The target is a tetratricopeptide repeat protein from Gammaproteobacteria, possibly a single domain of it: ATAQTPGLLARALDPQAQPLNEEEMARLALGLRTRLQNDAGNVEGWLMLGRTRMVLGNAGTATGAYANAYRLDPKNRDAALGYA

The starting binder is an antibody Fv, with heavy (HC) and light (LC) variable domains: VH: QVQLVQSGAEVKKPGASVKVSCKASGYNFARSTIHWVRQAPGQGLEWMGTIDLFFLTTNYAQKFQGRVSMTRDTSTSTVYMELSSLRYEDTAVYYCARATPSKKSLRLKEVYFYLEYWGQGTLVTVSS VL: QSVLTQPASVSGSPGQSITISCTGTSSNLGDSSLVSWYQQHPGKAPKLMIYENSKRPSGVSSRFSGSKSGNTASLTISGLQAEDEADYYCFSGAIFSPPVFGGGTKLTVL

The two are predicted to dock like this:
């Protein structure tokens, strides 16, 4: 699952590539979480995870990712808006 | 096909703010990452920050933290870069560019990108 | 903000080949990094010439080639022409790291 994460992320960020389906978004969320275990200070990573979980409809777990981003960078408007 | 068209040149006084627009066409605006890069006269390219429209994030170069704001208007397919508290050294051409992620990542957990499409640039002159 | 190291200027005669270097550290231009190169004529926006170390976009002449070994990327221009006179920048950007430009190289065709 985590070995596919760079490819899934690249597709998500490419407007000319096929969008990720729900299963692929779920794999991306898992891969981002796994990366963050070894890079917990990465504000951008927590924001991406929060958004990915929101797209999946997992608002409770998305709030947790945004809270981590906010804790690391309280001045970040994206973290503050996502946490709220 | 992909096109980034920027707003016109601006003349501002020190202490003012400027807001430069970058209108995108020819692709799905809501799934793109836009970078802002400036170039002072006779100088090199300087990265200012990025706004990502899929993940809804912004990330600013340390040098500009507190003075730069990047926003979007999805209804017009436009991103904005606003720079406040202008100084003479902010005189530059400001470019927007759309990132394209590399399909060839050589490192686990890393996604590289390149700046494939560029706006025409917006000259901002800060003068008394 | 870090800057990849490029020579300030290089020159060559029409028909010759020249190479522009771009050197970083293991942290900003490591073994797995991908480099792109941009050409900029005066008054114009930068134009992508090379991406992913060595690939050319459609419409870019095969006279332009790129390579990377260790912490150094190289842009080679063969068969120099007057229109190649421009500034050249290397760039490396990854999603989770601050992206970085080279300082730029002015190419003069003599």
């Amino acid at each position: 699952a985590t070995a596919q994460t760079p490819g899934l992320l690249a597709r998500a960020l490419d407007p000319q590539a096929q969008p990720l389906n729900e299963e692929e978004m779920a794999r991306l969320a898992l891969g981002l979480r796994t990366r963050l275990q070894n890079d917990a200070g990465n504000v951008e990573g927590w924001l991406m995870l929060g958004r990915t979980r929101m797209v999946l409809g997992n608002a409770g777990t998305a709030t947790g990712a945004y809270a981590n981003a906010y804790r690391l960078d309280p001045k970040n408007r994206d973290a503050a808006l996502g946490y709220a | 096909q992909v096109q980034l068209v920027q707003s016109g040149a601006e003349v501002k006084k020190p202490g003012a703010s400027v807001k430069v627009s970058c209108k995108a066409s020819g692709y799905n605006f809501a799934r793109s990452t836009i970078h802002w890069v400036r170039q002072a006269p006779g100088q090199g390219l300087e990265w200012m920050g990025t706004i990502d429209l899929f993940f809804l994030t912004t990330n600013y170069a340390q040098k500009f933290q507190g003075r730069v704001s990047m926003t979007r208007d999805t209804s017009t397919s436009t991103v904005y870069m606003e720079l406040s508290s202008l100084r003479y050294e902010d005189t530059a051409v400001y470019y927007c560019a759309r990132a394209t992620p590399s399909k060839k990542s050589l490192r686990l957990k890393e996604v590289y990108f390149y700046l494939e499409y560029w706006g025409q640039g917006t000259l901002v002159t800060v003068s008394s | 903000q870090s800057v990849l190291t490029q020579p300030a200027s290089v020159s060559g005669s029409p028909g010759q080949s020249i190479t522009i270097s771009c050197t970083g550290t293991s942290s900003n231009l490591g073994d797995s990094s991908l480099v792109s190169w941009y050409q900029q004529h005066p008054g114009k926006a930068p134009k992508l010439m090379i991406y992913e170390n060595s690939k050319r976009p459609s419409g870019v002449s095969s006279r332009f080639s790129g390579s990377k070994s260790g912490n150094t990327a190289s842009l080679t221009i063969s068969g120099l022409q007057a229109e190649d006179e421009a500034d050249y920048y290397c760039f490396s950007g990854a999603i989770f790291s601050p992206p970085v430009f080279g300082g730029g190289t002015k190419l003069t065709v003599l």

On the target, helices supply a largely nonpolar patch, including Leu9, Ala12, Leu13 and Met48, along with charged Arg35, Glu44, Arg51 and Asp78. A loop runs from Asp14 to Pro19. Numbering is sequential along each chain; binder residues carry HC or LC, and unprefixed residues are the target's. All structures and binding effects here are predicted from modelled interfaces, not measured. Each variant is built on, and compared with, the baseline: the best design so far.

## HC position 54

HC Phe54 rests against Ala12 and Met25, and its backbone hydrogen-bonds to Arg51. Is the p.Phe54Glu variant predicted to bind worse than the baseline?

Yes, far worse. No reliable binding pose emerges, probably because a carboxylate is costly to bury against nonpolar side chains.

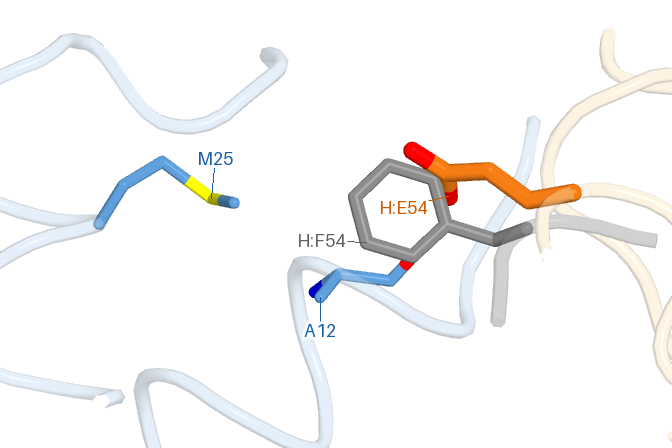
HC p.Phe54Glu overlaid on the baseline pose near Ala12 and Met25, with the old side chain gray, the new one orange and target residues blue. Here and below, any dashes link polar atoms that lie close in one sampled model; some don't hold up in repeat predictions, and the text doesn't count them.

## HC position 58

HC Thr58 hydrogen-bonds to Asp78 through both backbone and side chain. Does p.Thr58Pro weaken or strengthen the modelled association?

It weakens it greatly, leaving no dependable pose. Proline has neither a backbone NH nor a hydroxyl, so it presumably cannot hold the carboxylate.

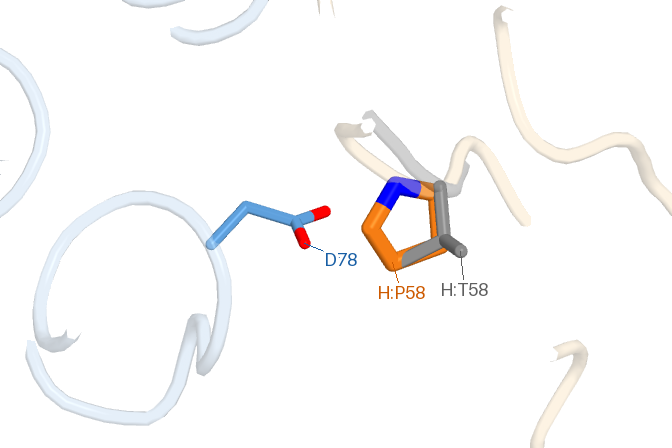
HC p.Thr58Pro overlaid on the baseline pose beside Asp78.

## HC position 117 and LC position 96

HC Tyr117 grazes Gln16, while LC Phe96 lies against Leu9, Arg35, Glu44, Gly45 and Met48. What do HC p.Tyr117Ile and LC p.Phe96His do to the predicted strength of the complex?

They reduce it sharply, and the pose becomes uncertain. Polar histidine may suit that pocket poorly, but the two mutations cannot be separated.

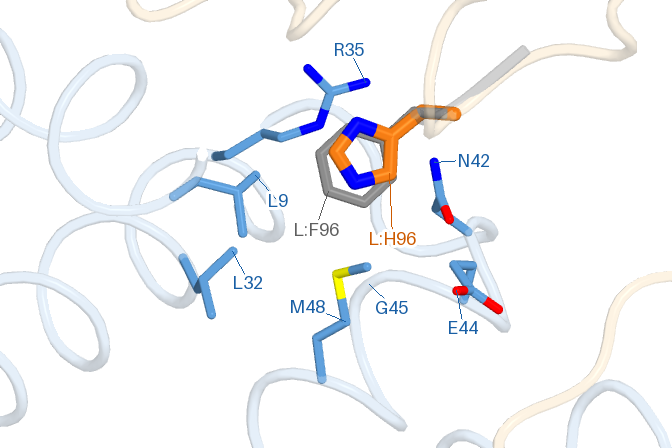
LC p.Phe96His overlaid on the baseline pose, with Leu9, Arg35, Glu44 and Met48.

## HC positions 31 and 110

HC Arg31 hydrogen-bonds to the backbone of Arg11, Asp14, Pro15 and Ala17; HC Glu110 forms a salt bridge with Arg35. Do p.Arg31Phe and p.Glu110Tyr make the computed association less stable?

Yes, much less, with no convincing pose. Phenylalanine cannot donate those hydrogen bonds and tyrosine lacks the charge, so either loss could be responsible.

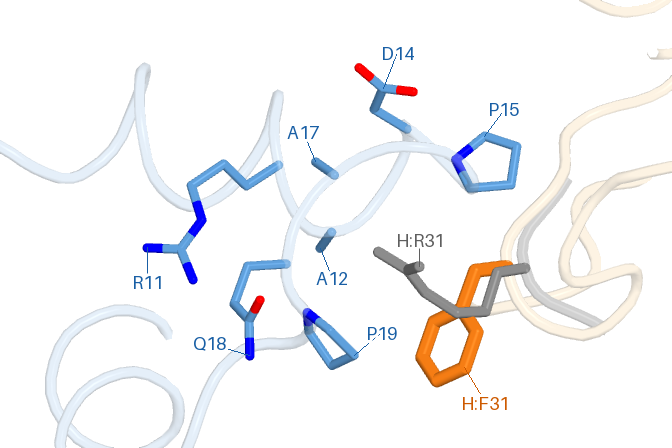
HC p.Arg31Phe with Arg11, Asp14, Pro15 and Ala17.

## HC position 111

HC Val111 nestles against Pro6, Leu9 and Ala10. Is the p.Val111Asn variant expected to bind worse?

Yes, by a wide margin, and it finds no trustworthy pose. Although similar in size, asparagine likely gives up water here without gaining polar partners.

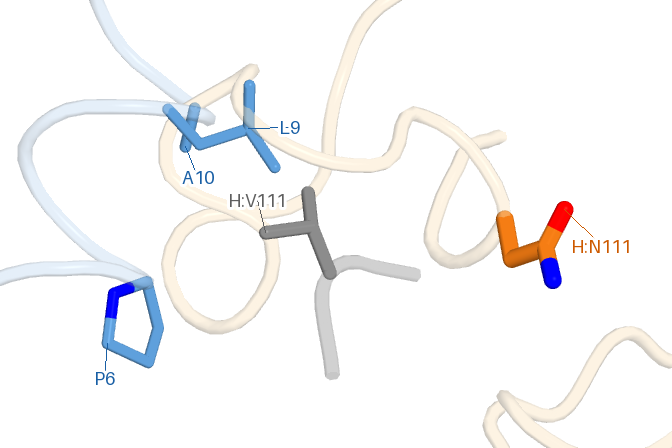
HC p.Val111Asn overlaid on the baseline pose by Pro6, Leu9 and Ala10.

## HC position 99

HC Ala99 makes no consistent contact with the target. Does p.Ala99Leu weaken or strengthen the predicted association?

It strengthens it, and this variant becomes the baseline. The leucine just reaches Leu13. So light a contact hardly explains the gain; better packing beneath the antibody's loop may contribute.

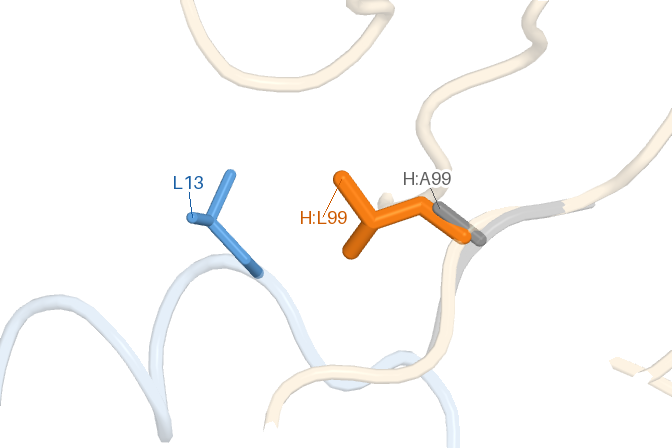
HC p.Ala99Leu beside Leu13.

## HC position 105

HC Ser105 brushes Pro6, Gly7 and Ala10. What does p.Ser105Lys do to the modelled strength of the complex?

It lowers it severely, and no credible pose remains. Perhaps a long, charged side chain cannot fit so close to the helix.

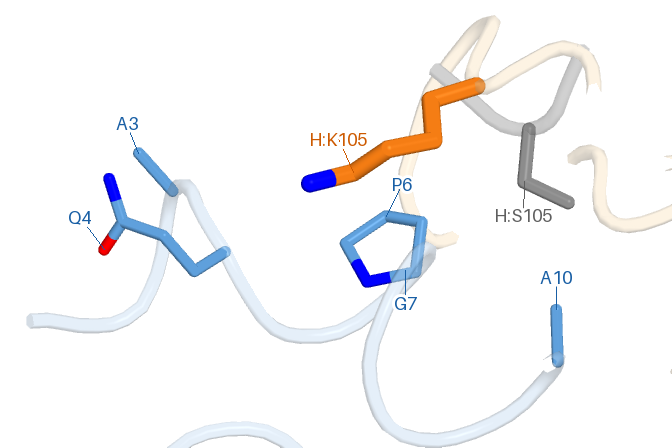
HC p.Ser105Lys overlaid on the baseline pose near Pro6, Gly7 and Ala10.

## HC positions 31 and 105

HC Arg31 grips the backbone around the target's loop, and HC Ser105 skims the helix at Gly7. Do p.Arg31Asn and p.Ser105Asp make the predicted association less stable?

Yes, far less. Neither new residue keeps a regular contact, and the pose shifts, separating HC Tyr27 from Pro15, HC Val111 from Pro6 and LC Ile95 from Met48. Asparagine may be too short, though the aspartate could matter too.

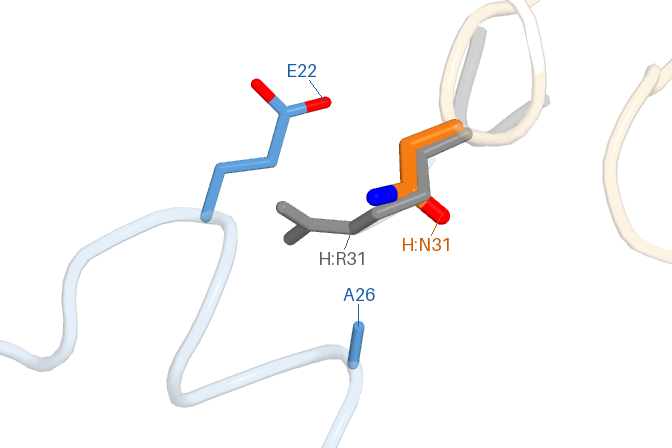
HC p.Arg31Asn, with the old binder overlaid on the new pose, near Glu22 and Ala26.

## HC position 52

HC Asp52 makes only glancing contact with Leu13. Is the p.Asp52Tyr variant predicted to bind worse?

No, it is better, and it becomes the baseline, retaining HC Leu99. Tyrosine packs against Leu13, Glu44 and Met48 and hydrogen-bonds to Glu44. Elsewhere, HC Asn59 meets Glu44, while HC Arg31 and HC Arg98 regain hydrogen bonds to the Pro15 backbone and Gln16, respectively. A ring tipped with a hydroxyl plausibly suits this mixed surface better than an acid near another acid.

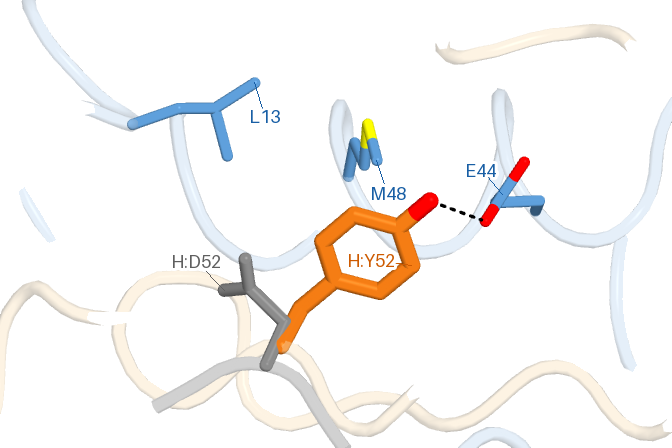
HC p.Asp52Tyr with Leu13, Glu44 and Met48.

## HC position 28

HC Asn28 lightly touches Pro15. Does p.Asn28Lys weaken or strengthen the computed association?

It does neither, so the baseline stays. Lysine makes the same faint contact, and its charge probably remains in solvent.

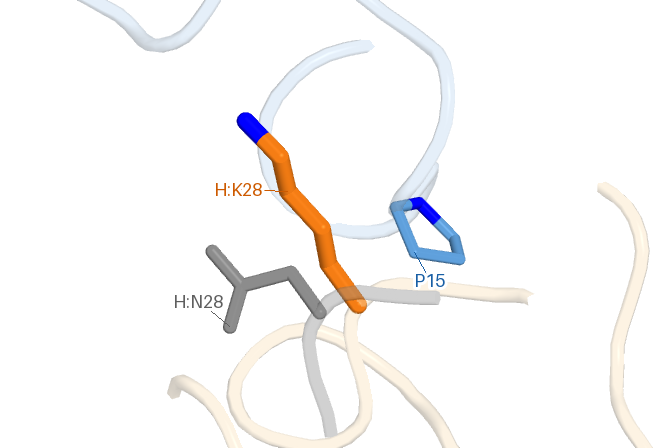
HC p.Asn28Lys beside Pro15.

## HC positions 54 and 101

HC Phe54 covers Ala12 and Met25, and HC Pro101 sits on Ala10, Leu13 and Asp14. What do p.Phe54Met and p.Pro101Ile do to the predicted strength of the complex?

They weaken it greatly. Methionine only grazes Ala12, Leu13 and Arg51, while isoleucine keeps proline's partners. LC Phe96 gains a backbone hydrogen bond to Asn42, but HC Tyr52 loses Leu13 and HC Arg98 its bond to Gln16. Either mutation might unsettle the fit.

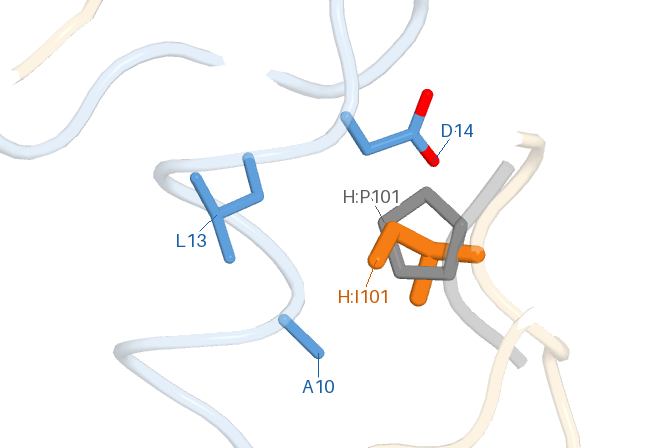
HC p.Pro101Ile with Ala10, Leu13 and Asp14.

## HC position 31

Besides its hydrogen bonds to the target's backbone, HC Arg31 lies against Pro15 and Pro19. Does p.Arg31His make the modelled association less stable?

Yes, far less, and no reliable pose is found. This mutation isolates the position, suggesting that arginine's reach and spread of donors are needed, in keeping with the phenylalanine and asparagine variants.

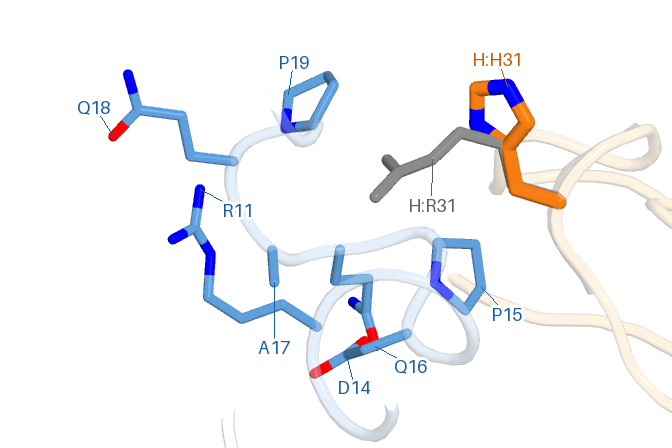
HC p.Arg31His overlaid on the baseline pose, with Arg11, Asp14, Pro15, Ala17 and Pro19.

## HC position 33

HC Thr33 sits just within reach of Leu13. Is the p.Thr33Met variant expected to bind worse?

Yes, much worse. Methionine does pack against Leu13, but HC Tyr52 loses that contact and its hydrogen bond to Glu44, and HC Arg31 releases the Pro15 backbone. The added bulk seems to crowd out a more useful neighbour.

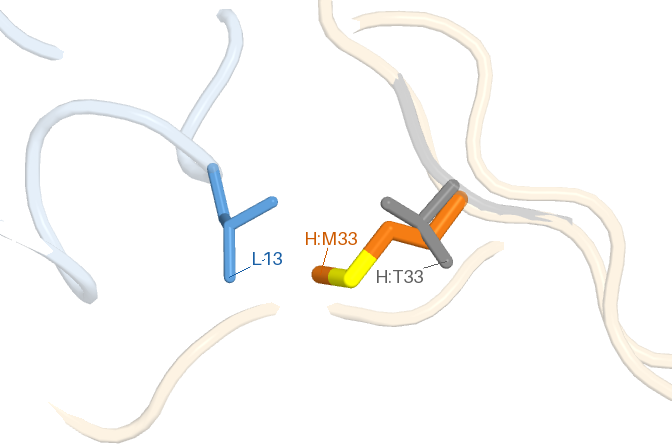
HC p.Thr33Met beside Leu13.

## LC position 96

LC Phe96 now contacts Leu9, Arg35, Gly45 and Met48. Does p.Phe96Ile weaken or strengthen the predicted association?

It weakens it drastically. Isoleucine instead meets Glu44 and makes a backbone hydrogen bond to Asn42, while HC Tyr52 loses both Leu13 and Glu44. Taken with the histidine variant, this suggests that the pocket prefers a ring that is both broad and nonpolar.

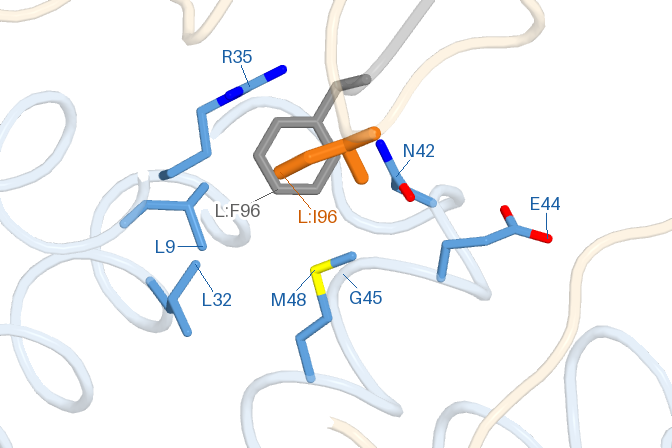
LC p.Phe96Ile with Leu9, Arg35, Asn42, Glu44 and Met48.

## HC position 101

HC Pro101 fits against Ala10, Leu13 and Asp14. What does p.Pro101Tyr do to the computed strength of the complex?

It cuts it sharply. Tyrosine keeps only Leu13, which HC Tyr52 loses. Hydrogen bonds from HC Arg31 to Pro15 and from HC Phe54 to Arg51 also disappear. Proline's compactness and rigidity probably matter, which would fit the isoleucine variant too.

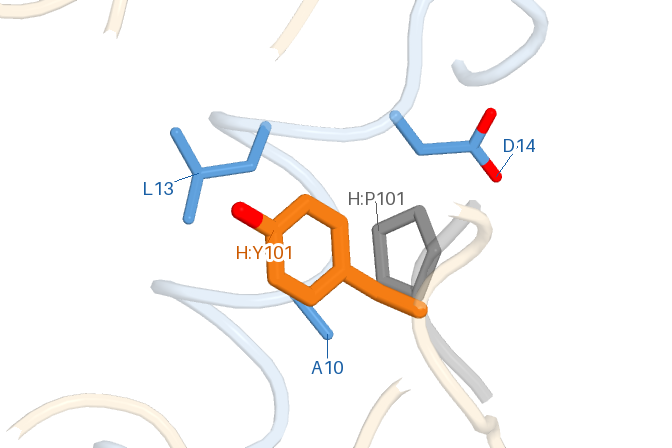
HC p.Pro101Tyr with Ala10, Leu13 and Asp14.

## HC positions 27 and 54

HC Tyr27 leans on Pro15, and HC Phe54 on Ala12 and Met25. Do p.Tyr27Phe and p.Phe54Met make the predicted association less stable?

No, stability is about the same, and the baseline stays. Phenylalanine still covers Pro15, so the hydroxyl looks dispensable. Methionine only brushes Ala12, Met25 and Arg51, yet seems tolerated where glutamate is not. That points to HC p.Pro101Ile in the earlier pair, although it is never tested alone.

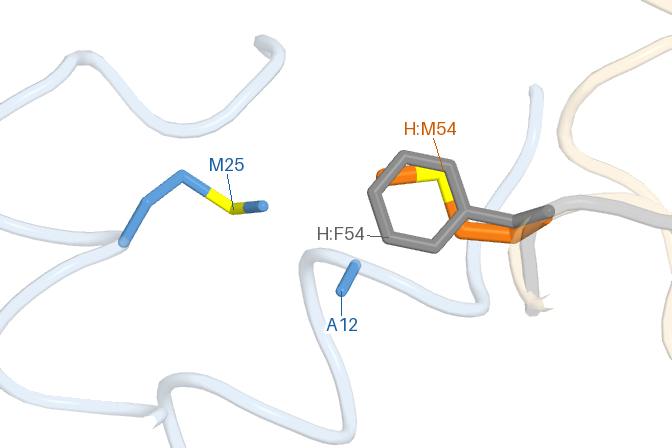
HC p.Phe54Met with Ala12 and Met25.

## HC position 106 and LC position 97

HC Leu106 rests on Gly7, while LC Ser97 has no regular target contact. Is the variant with HC p.Leu106Pro and LC p.Ser97Lys predicted to bind worse?

No, it is better, and both mutations carry forward. Proline keeps Gly7, lysine makes no steady contact, and HC Asn59 gains a hydrogen bond to Glu44. Proline may stiffen its loop, or lysine may complement nearby acids, but neither can be credited alone.

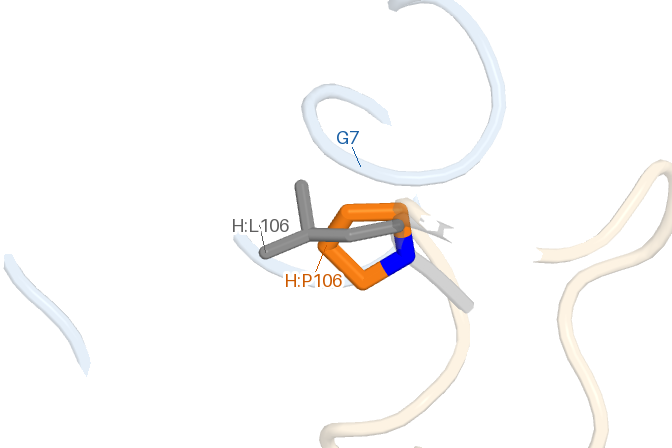
HC p.Leu106Pro beside Gly7.

## What the predictions favor

The best design overall carries HC p.Asp52Tyr, p.Ala99Leu and p.Leu106Pro, with LC p.Ser97Lys. It has a confidently modelled interface and is predicted to bind far better than the start.

Its sequence is: VH: QVQLVQSGAEVKKPGASVKVSCKASGYNFARSTIHWVRQAPGQGLEWMGTIYLFFLTTNYAQKFQGRVSMTRDTSTSTVYMELSSLRYEDTAVYYCARLTPSKKSPRLKEVYFYLEYWGQGTLVTVSS VL: QSVLTQPASVSGSPGQSITISCTGTSSNLGDSSLVSWYQQHPGKAPKLMIYENSKRPSGVSSRFSGSKSGNTASLTISGLQAEDEADYYCFSGAIFKPPVFGGGTKLTVL

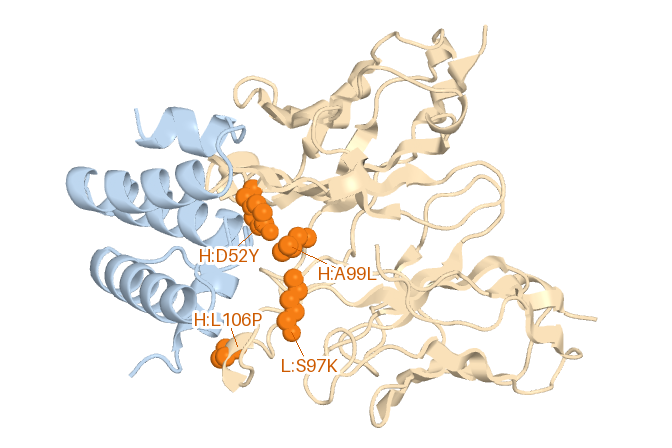
The final complex, with the target pale blue, the binder pale orange and side chains that differ from the start as orange spheres.

The predictions favor closely fitted nonpolar side chains over the helices: phenylalanine at LC 96, valine at HC 111, proline at HC 101, leucine at HC 99, and phenylalanine or perhaps methionine at HC 54. HC Phe55 and LC Ile95 also cover this patch, though neither is varied.

Around that core, they favor arginine at HC 31 for the loop backbone, tyrosine at HC 52 to span Leu13, Met48 and Glu44, and threonine at HC 58 for Asp78. The salt bridge from HC Glu110 to Arg35 persists, but its worth is not isolated.

They disfavor polar substitutes on nonpolar surfaces, proline where a backbone NH is used, lysine at HC 105, and extra bulk at HC 33 or 101. A new contact with Leu13 appears useful only when its neighbours keep theirs.